# Designing a minibinder for the recombination, repair and ssDNA binding protein

Target, the recombination, repair and ssDNA binding protein: MAELKLEDLQAELEEDMRIDPMKLQSESADIPKIWSKWLRYHSNAKKKLIQLQAKKESIVKDRLLFYTGRHETEMTDVIYTGSGEIKIAISGDPKIVEVNKLIQYFELIAEFTGKSLDIIKNKGYSIKNMLEIRKLESGA

Starting minibinder: QNLLEQPLDMLEENLEFLKSTGGYELPEEVKESTEDVKEEVEEQIEENPELFSEEEIKEIKERLKKIEEYVKKLTQ

Folding the sequences together gives this model.
């Protein structure tokens, strides 16, 4: 499944943007399928972001308890009491850094696939314009 | 707006465009495109059921069925 790696999605979009001027009706007929595929990729990225945001909130709660000395099982030698210090400790926590990296990555995927939807829609309009011009030139 | 409506909108627009251009359509390719969109919409619903309400899913399936029936009449 190539839809979740940016490099693979970029290559796939380059292929999907191609127009064969010898098959314009066929290309036009295929646009709704291609658009639907990119919608699926976009939706999959958004679903992953929802999951990661929920995971992040759970981790933030856990790390808040840890840095304030209130964690049930994990003991700390240093207890933070200022809200500013607690915020900094949480933002630098390795678990928070890791989930934020994943969130940022899937935000890029969602943005790319969202723009790809517009690009495929515009491809459809271009094909229809080419078909209209071809009809006028033929004198039909 | 239900994002699943957009590919169905595109199918209907494409059908109207191809119909209006004088009957040089490739009926088999229109039929194949409609089936392919159906498969992608069904896959989207199966993979991401939490993104759509039961009402939205029901409406999309009913609309897709009507489009399939229309395409079938055009290609026979």
């Amino acid at each position: 499944m190539a839809e979740l790696k940016l490099e693979d999605l970029q290559a796939e979009l380059e292929e999907d943007m191609r127009i064969d001027p010898m098959k314009l009706q066929s290309e036009s007929a295929d646009i709704p399928k291609i658009w639907s595929k990119w919608l699926r990729y976009h939706s999959n990225a958004k679903k992953k972001l929802i999951q990661l945001q929920a995971k992040k909130e759970s981790i933030v709660k856990d790390r808040l308890l840890f840095y304030t000395g209130r964690h049930e099982t994990e003991m700390t030698d240093v207890i933070y009491t200022g809200s500013g210090e607690i915020k900094i400790a949480i933002s630098g926590d390795p678990k928070i850094v890791e989930v934020n990296k994943l969130i940022q990555y899937f935000e890029l995927i969602a943005e790319f696939t969202g723009k790809s939807l517009d690009i495929i829609k515009n491809k459809g309009y271009s094909i229809k314009n080419m078909l209209e011009i071809r009809k006028l030139e033929s004198g039909a | 707006q239900n994002l699943l409506e957009q590919p169905l909108d595109m199918l209907e627009e494409n059908l109207e465009f191809l119909k209006s251009t004088g009957g040089y359509e490739l009926p088999e390719e229109v039929k194949e495109s409609t089936e392919d969109v159906k498969e992608e919409v069904e896959e989207q619903i199966e993979e991401n059921p939490e993104l759509f309400s039961e009402e939205e899913i029901k409406e999309i399936k009913e609309r897709l069925k009507k489009i399939e029936e229309y395409v079938k009449k055009l290609t026979q």

All structures and effects on binding described here are computed predictions, and none has been measured.

## Round 1: Gly23Ile

Gly23Ile is predicted to impair binding relative to the parent, the best design so far. This binder loop glycine has no steady target contact, yet the mutant has no reliable docking. The loop may need a backbone shape that branched isoleucine resists.

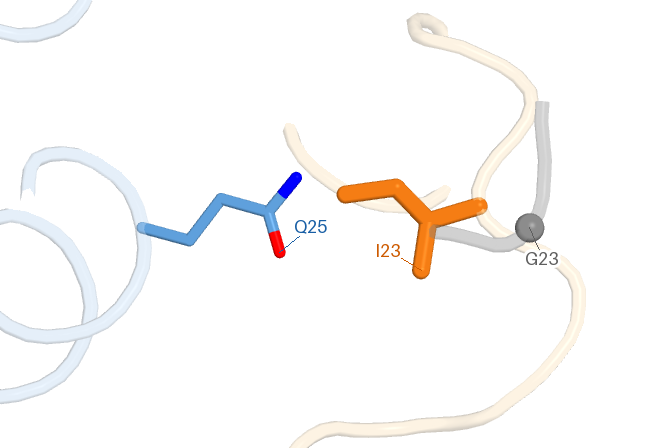
Gly23Ile near target Gln25, with the old side chain gray, the new one orange and target residues blue. Each close-up shows one of several predicted models, with close polar atoms joined by dashes; the description keeps to bonds found in a majority of the models.

## Round 2: Glu13Pro and Glu40Gln

This pair is predicted to impair binding. In the parent, Glu13 of helix 1 grazes target Lys128, while Glu40 of helix 2 rests on target Ser36 and Lys37 and forms a salt bridge with Arg40. The mutant cannot be placed confidently. Proline can break a helix and glutamine lacks the bridging charge, so either could be responsible.

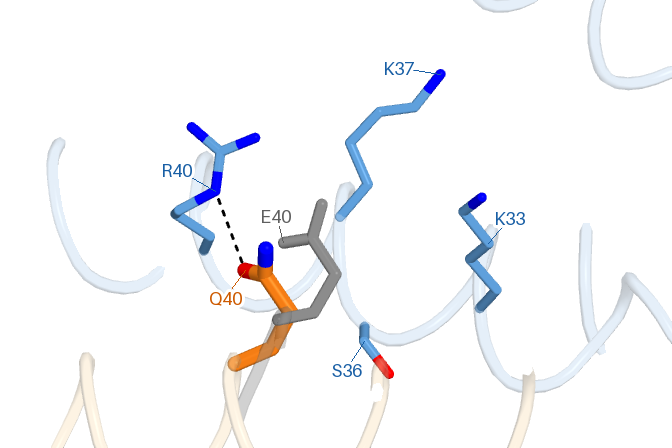
Glu40Gln with target Lys33, Ser36, Lys37 and Arg40.

## Round 3: Pro7Ile

The prediction for Pro7Ile is impaired binding. The binder's proline, in helix 1, lies against target Trp35, and the mutant's placement is uncertain. Isoleucine may be too bulky here.

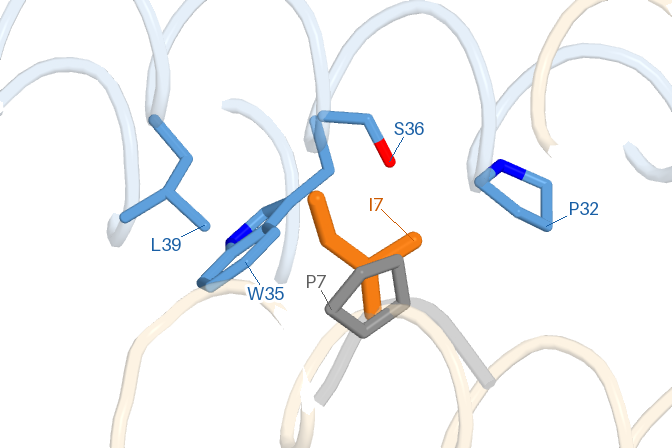
Pro7Ile laid onto the parent's pose, near target Trp35 and Leu39.

## Round 4: Leu26Ser and Asn48Gln

Predicted binding is essentially unchanged. The binder loses Leu26's faint touch on target Gln25 and Ser26. Its loop residue Gln48, like the asparagine before it, meets target Ser43 and hydrogen-bonds to Asn44, so a longer amide appears to serve. The parent stays.

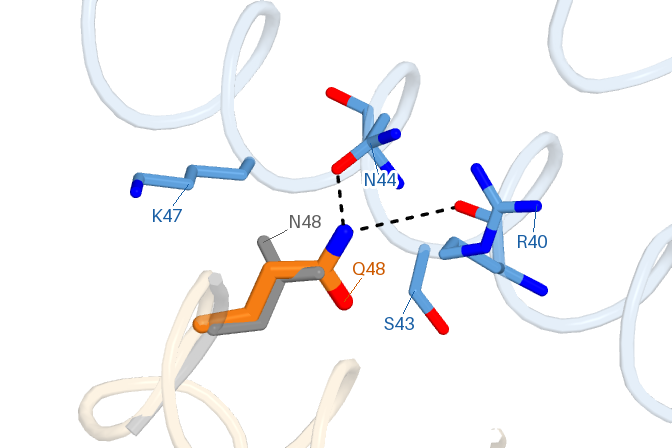
Asn48Gln with target Ser43 and Asn44.

## Round 5: Glu47Met and Glu50Leu

Together these are predicted to impair binding. The parent's Glu47 touches target Arg40 and hydrogen-bonds to Asn44 and, through backbone, Lys47; its Glu50 forms a salt bridge with that lysine. No dependable pose emerges for the mutant. Two hydrophobic side chains probably suit this polar, positive patch poorly.

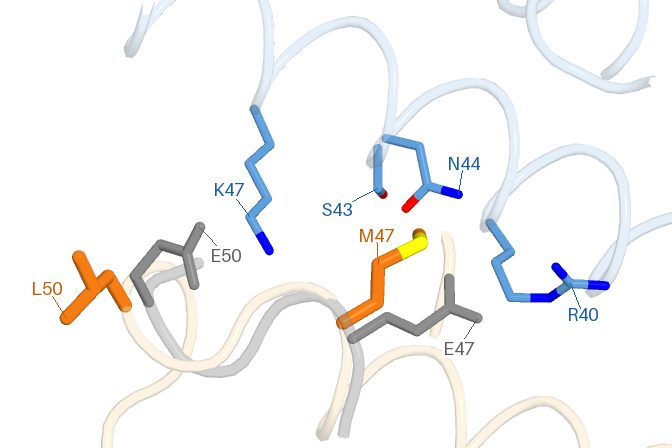
Glu47Met and Glu50Leu laid onto the parent's pose, with target Arg40, Asn44 and Lys47.

## Round 6: Gln6Arg and Glu50Gln

Binding is predicted to be impaired, and the docking is uncertain. In the parent, Gln6 leans on target Trp35 and Glu50 pairs with target Lys47. Adding a positive charge and removing a negative one may both be unwelcome on this lysine-rich surface.

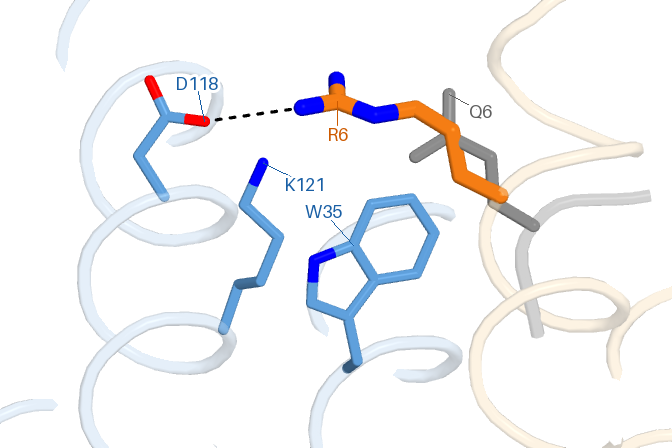
Gln6Arg with target Trp35, Asp118 and Lys121.

## Round 7: Glu43Lys and Phe52Tyr

This pair is predicted to improve binding greatly, and it becomes the parent. The contacts do not explain why. Binder Lys43 lies against target Arg40, as the glutamate did, but now brings like charges together. Neither aromatic residue at binder loop position 52 makes a steady contact, and the binder's Glu50 and Leu51 lose their packing on the target.

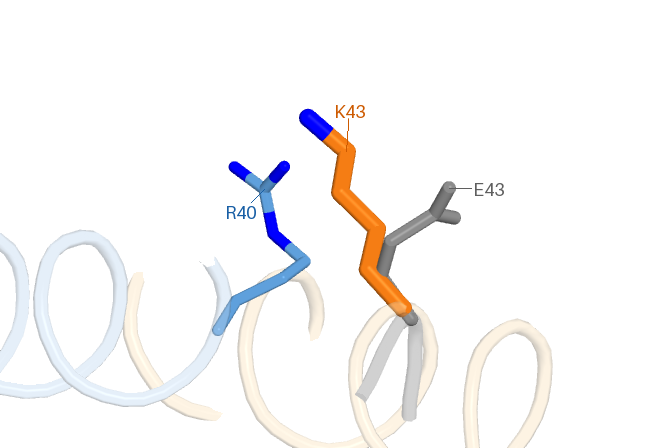
Glu43Lys beside target Arg40.

## Round 8: Glu40Val and Lys43Glu

These mutations are predicted to impair binding. Binder Val40 keeps the contact with target Ser36 but loses Lys37 and the salt bridge to Arg40. The binder's restored Glu43 takes over that bridge, apparently without making up the loss. Binder Asn14 also loses a hydrogen bond to target Lys128.

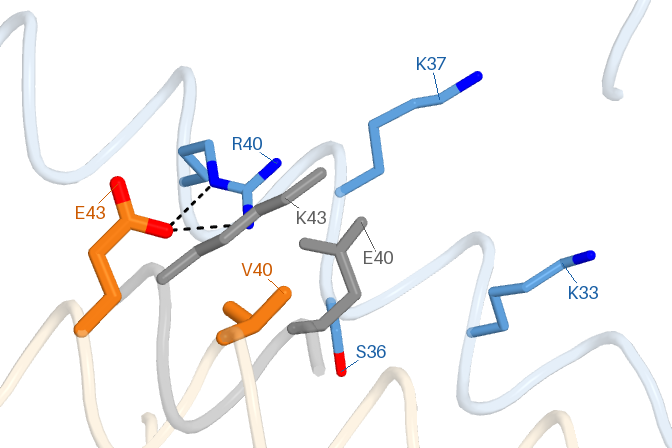
Glu40Val and Lys43Glu with target Ser36, Lys37 and Arg40.

## Round 9: Gln6Tyr and Asn48Glu

A large impairment of binding is predicted. The parent's Gln6 contacts target Trp35, and its Asn48 hydrogen-bonds to target Asn44. The mutant has no trustworthy pose, so it is unclear whether the bulky ring or the new charge does the harm.

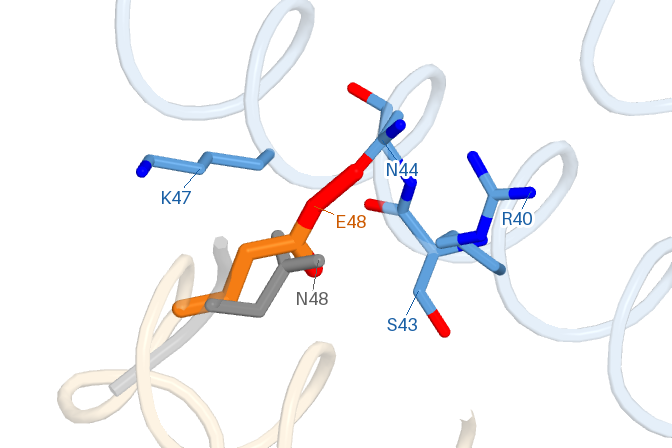
Asn48Glu with target Arg40, Ser43, Asn44 and Lys47.

## Round 10: Asn14Val

Asn14Val is predicted to impair binding. From binder helix 1, the asparagine hydrogen-bonds to the backbone of target Ser28 and to Lys128. Valine can form neither bond and instead rests on target Pro32, which suggests that polar bonding is worth more here than hydrophobic contact.

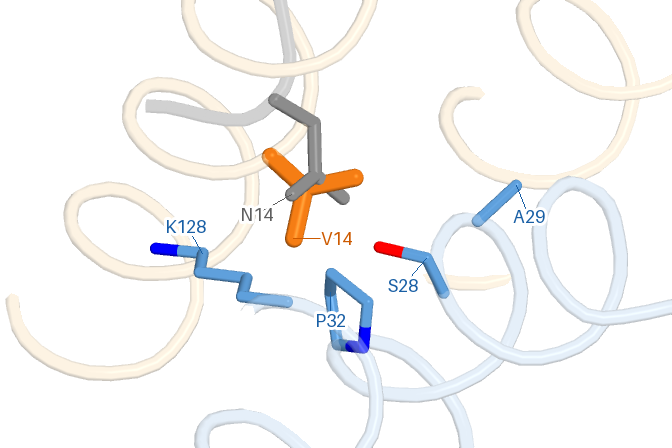
Asn14Val with target Ser28, Pro32 and Lys128.

## Round 11: Gln44Asn

Gln44Asn is predicted to improve binding and is carried forward. The shorter amide on binder helix 2 keeps the hydrogen bond to target Ser43 and adds packing on Arg40. Binder Pro7, Asn14 and Asn48 gain contacts while Ser33 and Glu47 each lose one, so removing one methylene may let the helices settle more favorably.

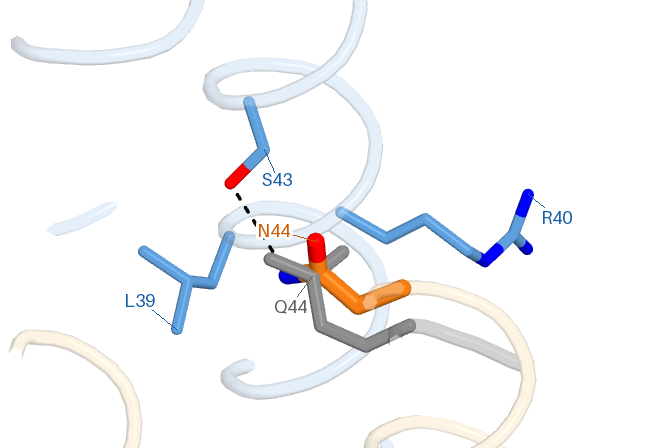
Gln44Asn with target Leu39, Arg40 and Ser43.

## Round 12: Val37Gly and Glu40Ser

The pair is predicted to impair binding severely, leaving no credible docking. The parent's Val37 sits on target Pro32, and its Glu40 spans target Ser36, Lys37 and Arg40. The small replacements probably strip away both packing and charge pairing, and glycine may also loosen helix 2.

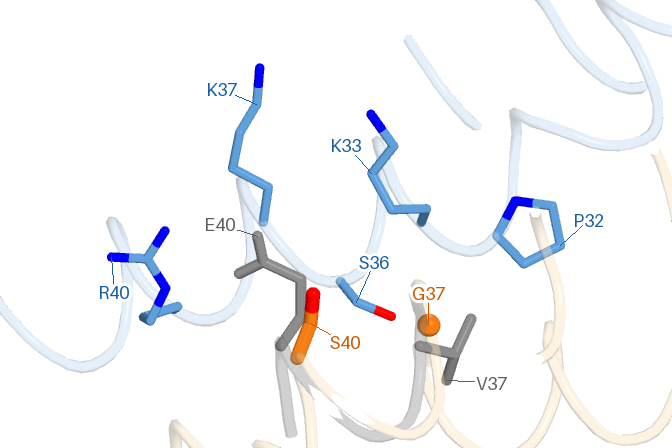
Val37Gly and Glu40Ser laid onto the parent's pose, with target Pro32, Ser36, Lys37 and Arg40.

## Round 13: Asn14Phe and Glu40Asp

Here too, binding is predicted to be greatly impaired, and the binder docks differently. Its Phe14 gives up hydrogen bonds to target Ser28 and lies on Ile31, Pro32 and Trp35. Its Asp40 pairs with target Lys47 instead of Arg40. These plausible contacts belong to another arrangement and apparently do not replace the original ones.

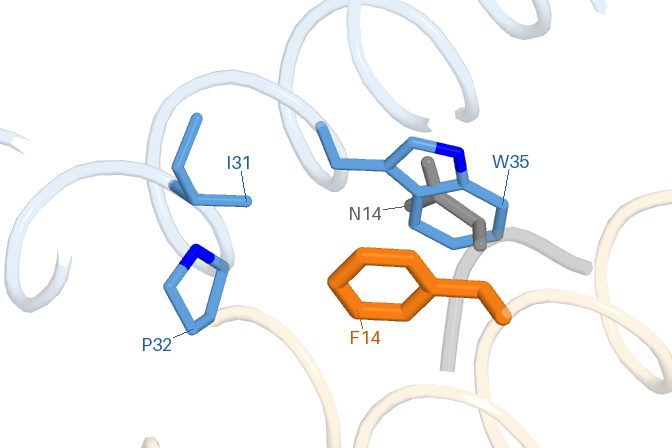
Asn14Phe with target Ile31, Pro32 and Trp35, the old binder laid onto the new pose.

## Round 14: Val37Ser and Asn48Thr

Predicted binding holds about level, so the parent stays. Binder Ser37 still touches target Pro32 and adds a hydrogen bond to the backbone of Lys33. Binder Thr48 keeps its packing on target Ser43, Asn44 and Lys47 but loses the hydrogen bond to Asn44. Both changes may be tolerated, or their effects may cancel.

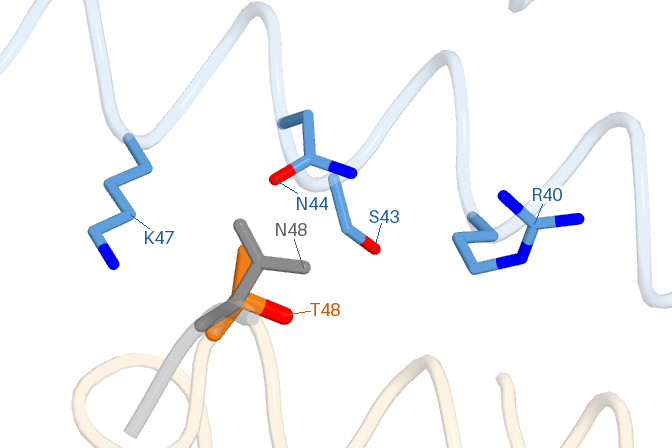
Asn48Thr with target Ser43, Asn44 and Lys47.

## Round 15: Glu40Asp and Tyr52Ile

This combination is predicted to impair binding. Binder Asp40 retains the salt bridge to target Arg40 but no longer packs on Ser36 and Lys37. In the current parent, Tyr52 hydrogen-bonds to target Ser43, whereas isoleucine makes no steady contact. Either glutamate's length or tyrosine's hydroxyl could be what is missed.

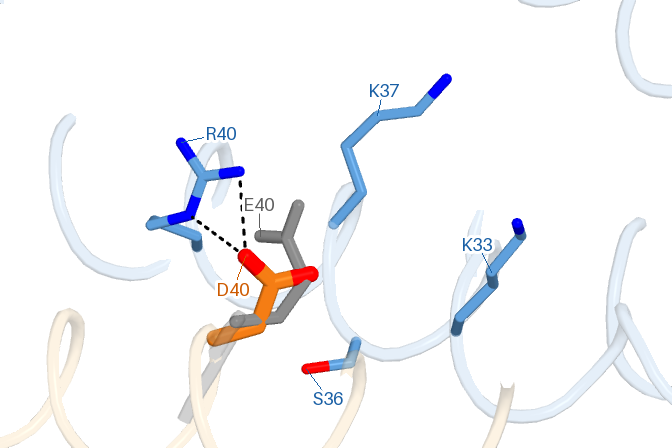
Glu40Asp with target Ser36, Lys37 and Arg40.

## Round 16: Thr21Asp

Thr21Asp makes no real difference to predicted binding and is not kept. At the end of binder helix 1, threonine brushes target Gln25 and Glu132, and aspartate only brushes Lys135. The position seems too peripheral to matter much.

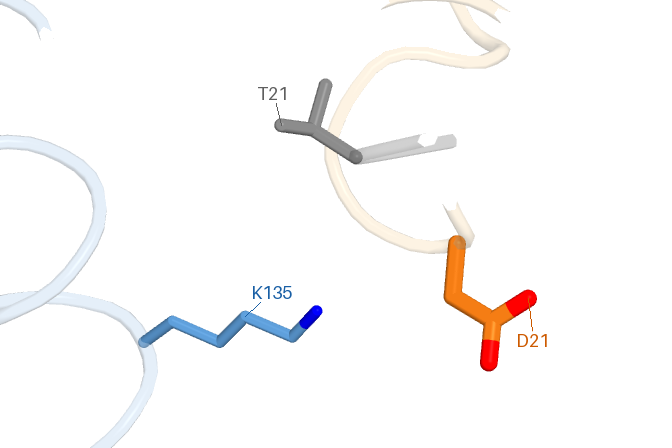
Thr21Asp near target Lys135, the old binder laid onto the new pose.

## Round 17: Lys43Glu

On its own, Lys43Glu leaves predicted binding about the same, and the parent keeps lysine. Both side chains lie against target Arg40, seemingly regardless of charge. This points to Tyr52 as the likelier source of the gain in round 7, and to Val40 as the cost in round 8, although the parent has since changed.

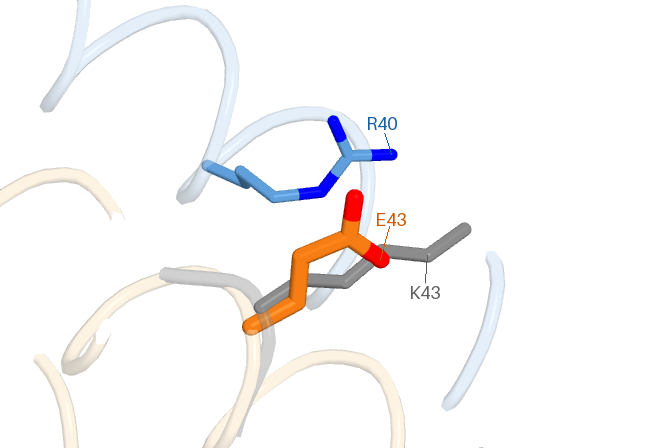
Lys43Glu beside target Arg40.

## Round 18: Pro7Gly and Glu29His

This pair is predicted to improve binding and is kept. The parent's Glu29, on helix 2, only rests on target Ser26. Histidine keeps that contact and hydrogen-bonds to the Ser26 backbone and to Asp30, an acid likely to prefer it to glutamate. Binder Ser33 also bonds to target Asp30, in place of Ala29.

Binder Gly7 gives up target Leu39 and only grazes Trp35, while binder Leu4 moves onto Leu39. The histidine's bonds offer the clearer explanation, but neither mutation is tested alone.

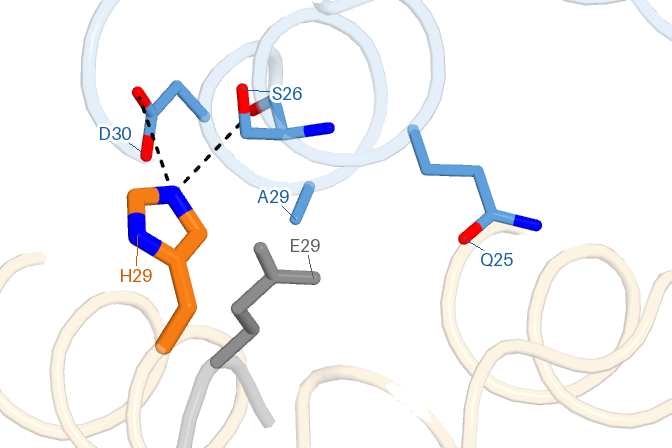
Glu29His with target Ser26 and Asp30.

## The final design

The best design carries Pro7Gly, Glu29His, Glu43Lys, Gln44Asn and Phe52Tyr. It is predicted to bind far better than the start, with a confidently modelled interface.

Final sequence: QNLLEQGLDMLEENLEFLKSTGGYELPEHVKESTEDVKEEVEKNIEENPELYSEEEIKEIKERLKKIEEYVKKLTQ

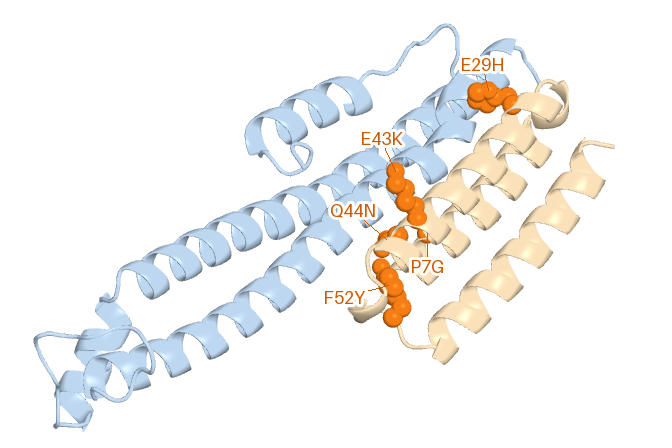
The final complex, with the target pale blue, the binder pale orange and side chains that differ from the start as orange spheres.

## What this target wants from a binder

Along binder helix 1, the models place hydrophobic side chains on the target: Leu3 and Leu4 on Leu39, Met10 and Leu11 around Pro32, Phe17 on Lys128 and Leu131, and Leu18 on Ala29. These positions are never varied. Among them, the predictions favor a hydrogen-bonding asparagine at binder position 14, facing target Ser28, and a small residue at position 7.

Along helix 2 and the following loop, the predictions favor polar side chains. Binder His29 and Ser33 meet target Asp30, while the binder's acids Asp36, Glu40, Glu47 and Glu50 face target Lys33, Lys37, Arg40 and Lys47. A short amide at binder position 44 and tyrosine at 52 suit target Ser43. Binder positions 21 and 43 accept different charges, and 48 appears to accept several neutral polar residues.

The predictions disfavor isoleucine at binder positions 7 and 23 and hydrophobic residues at 14. Every variant that replaces binder Gln6, Glu40 or Glu50 also fares worse, though always alongside a second mutation, so that evidence is less direct.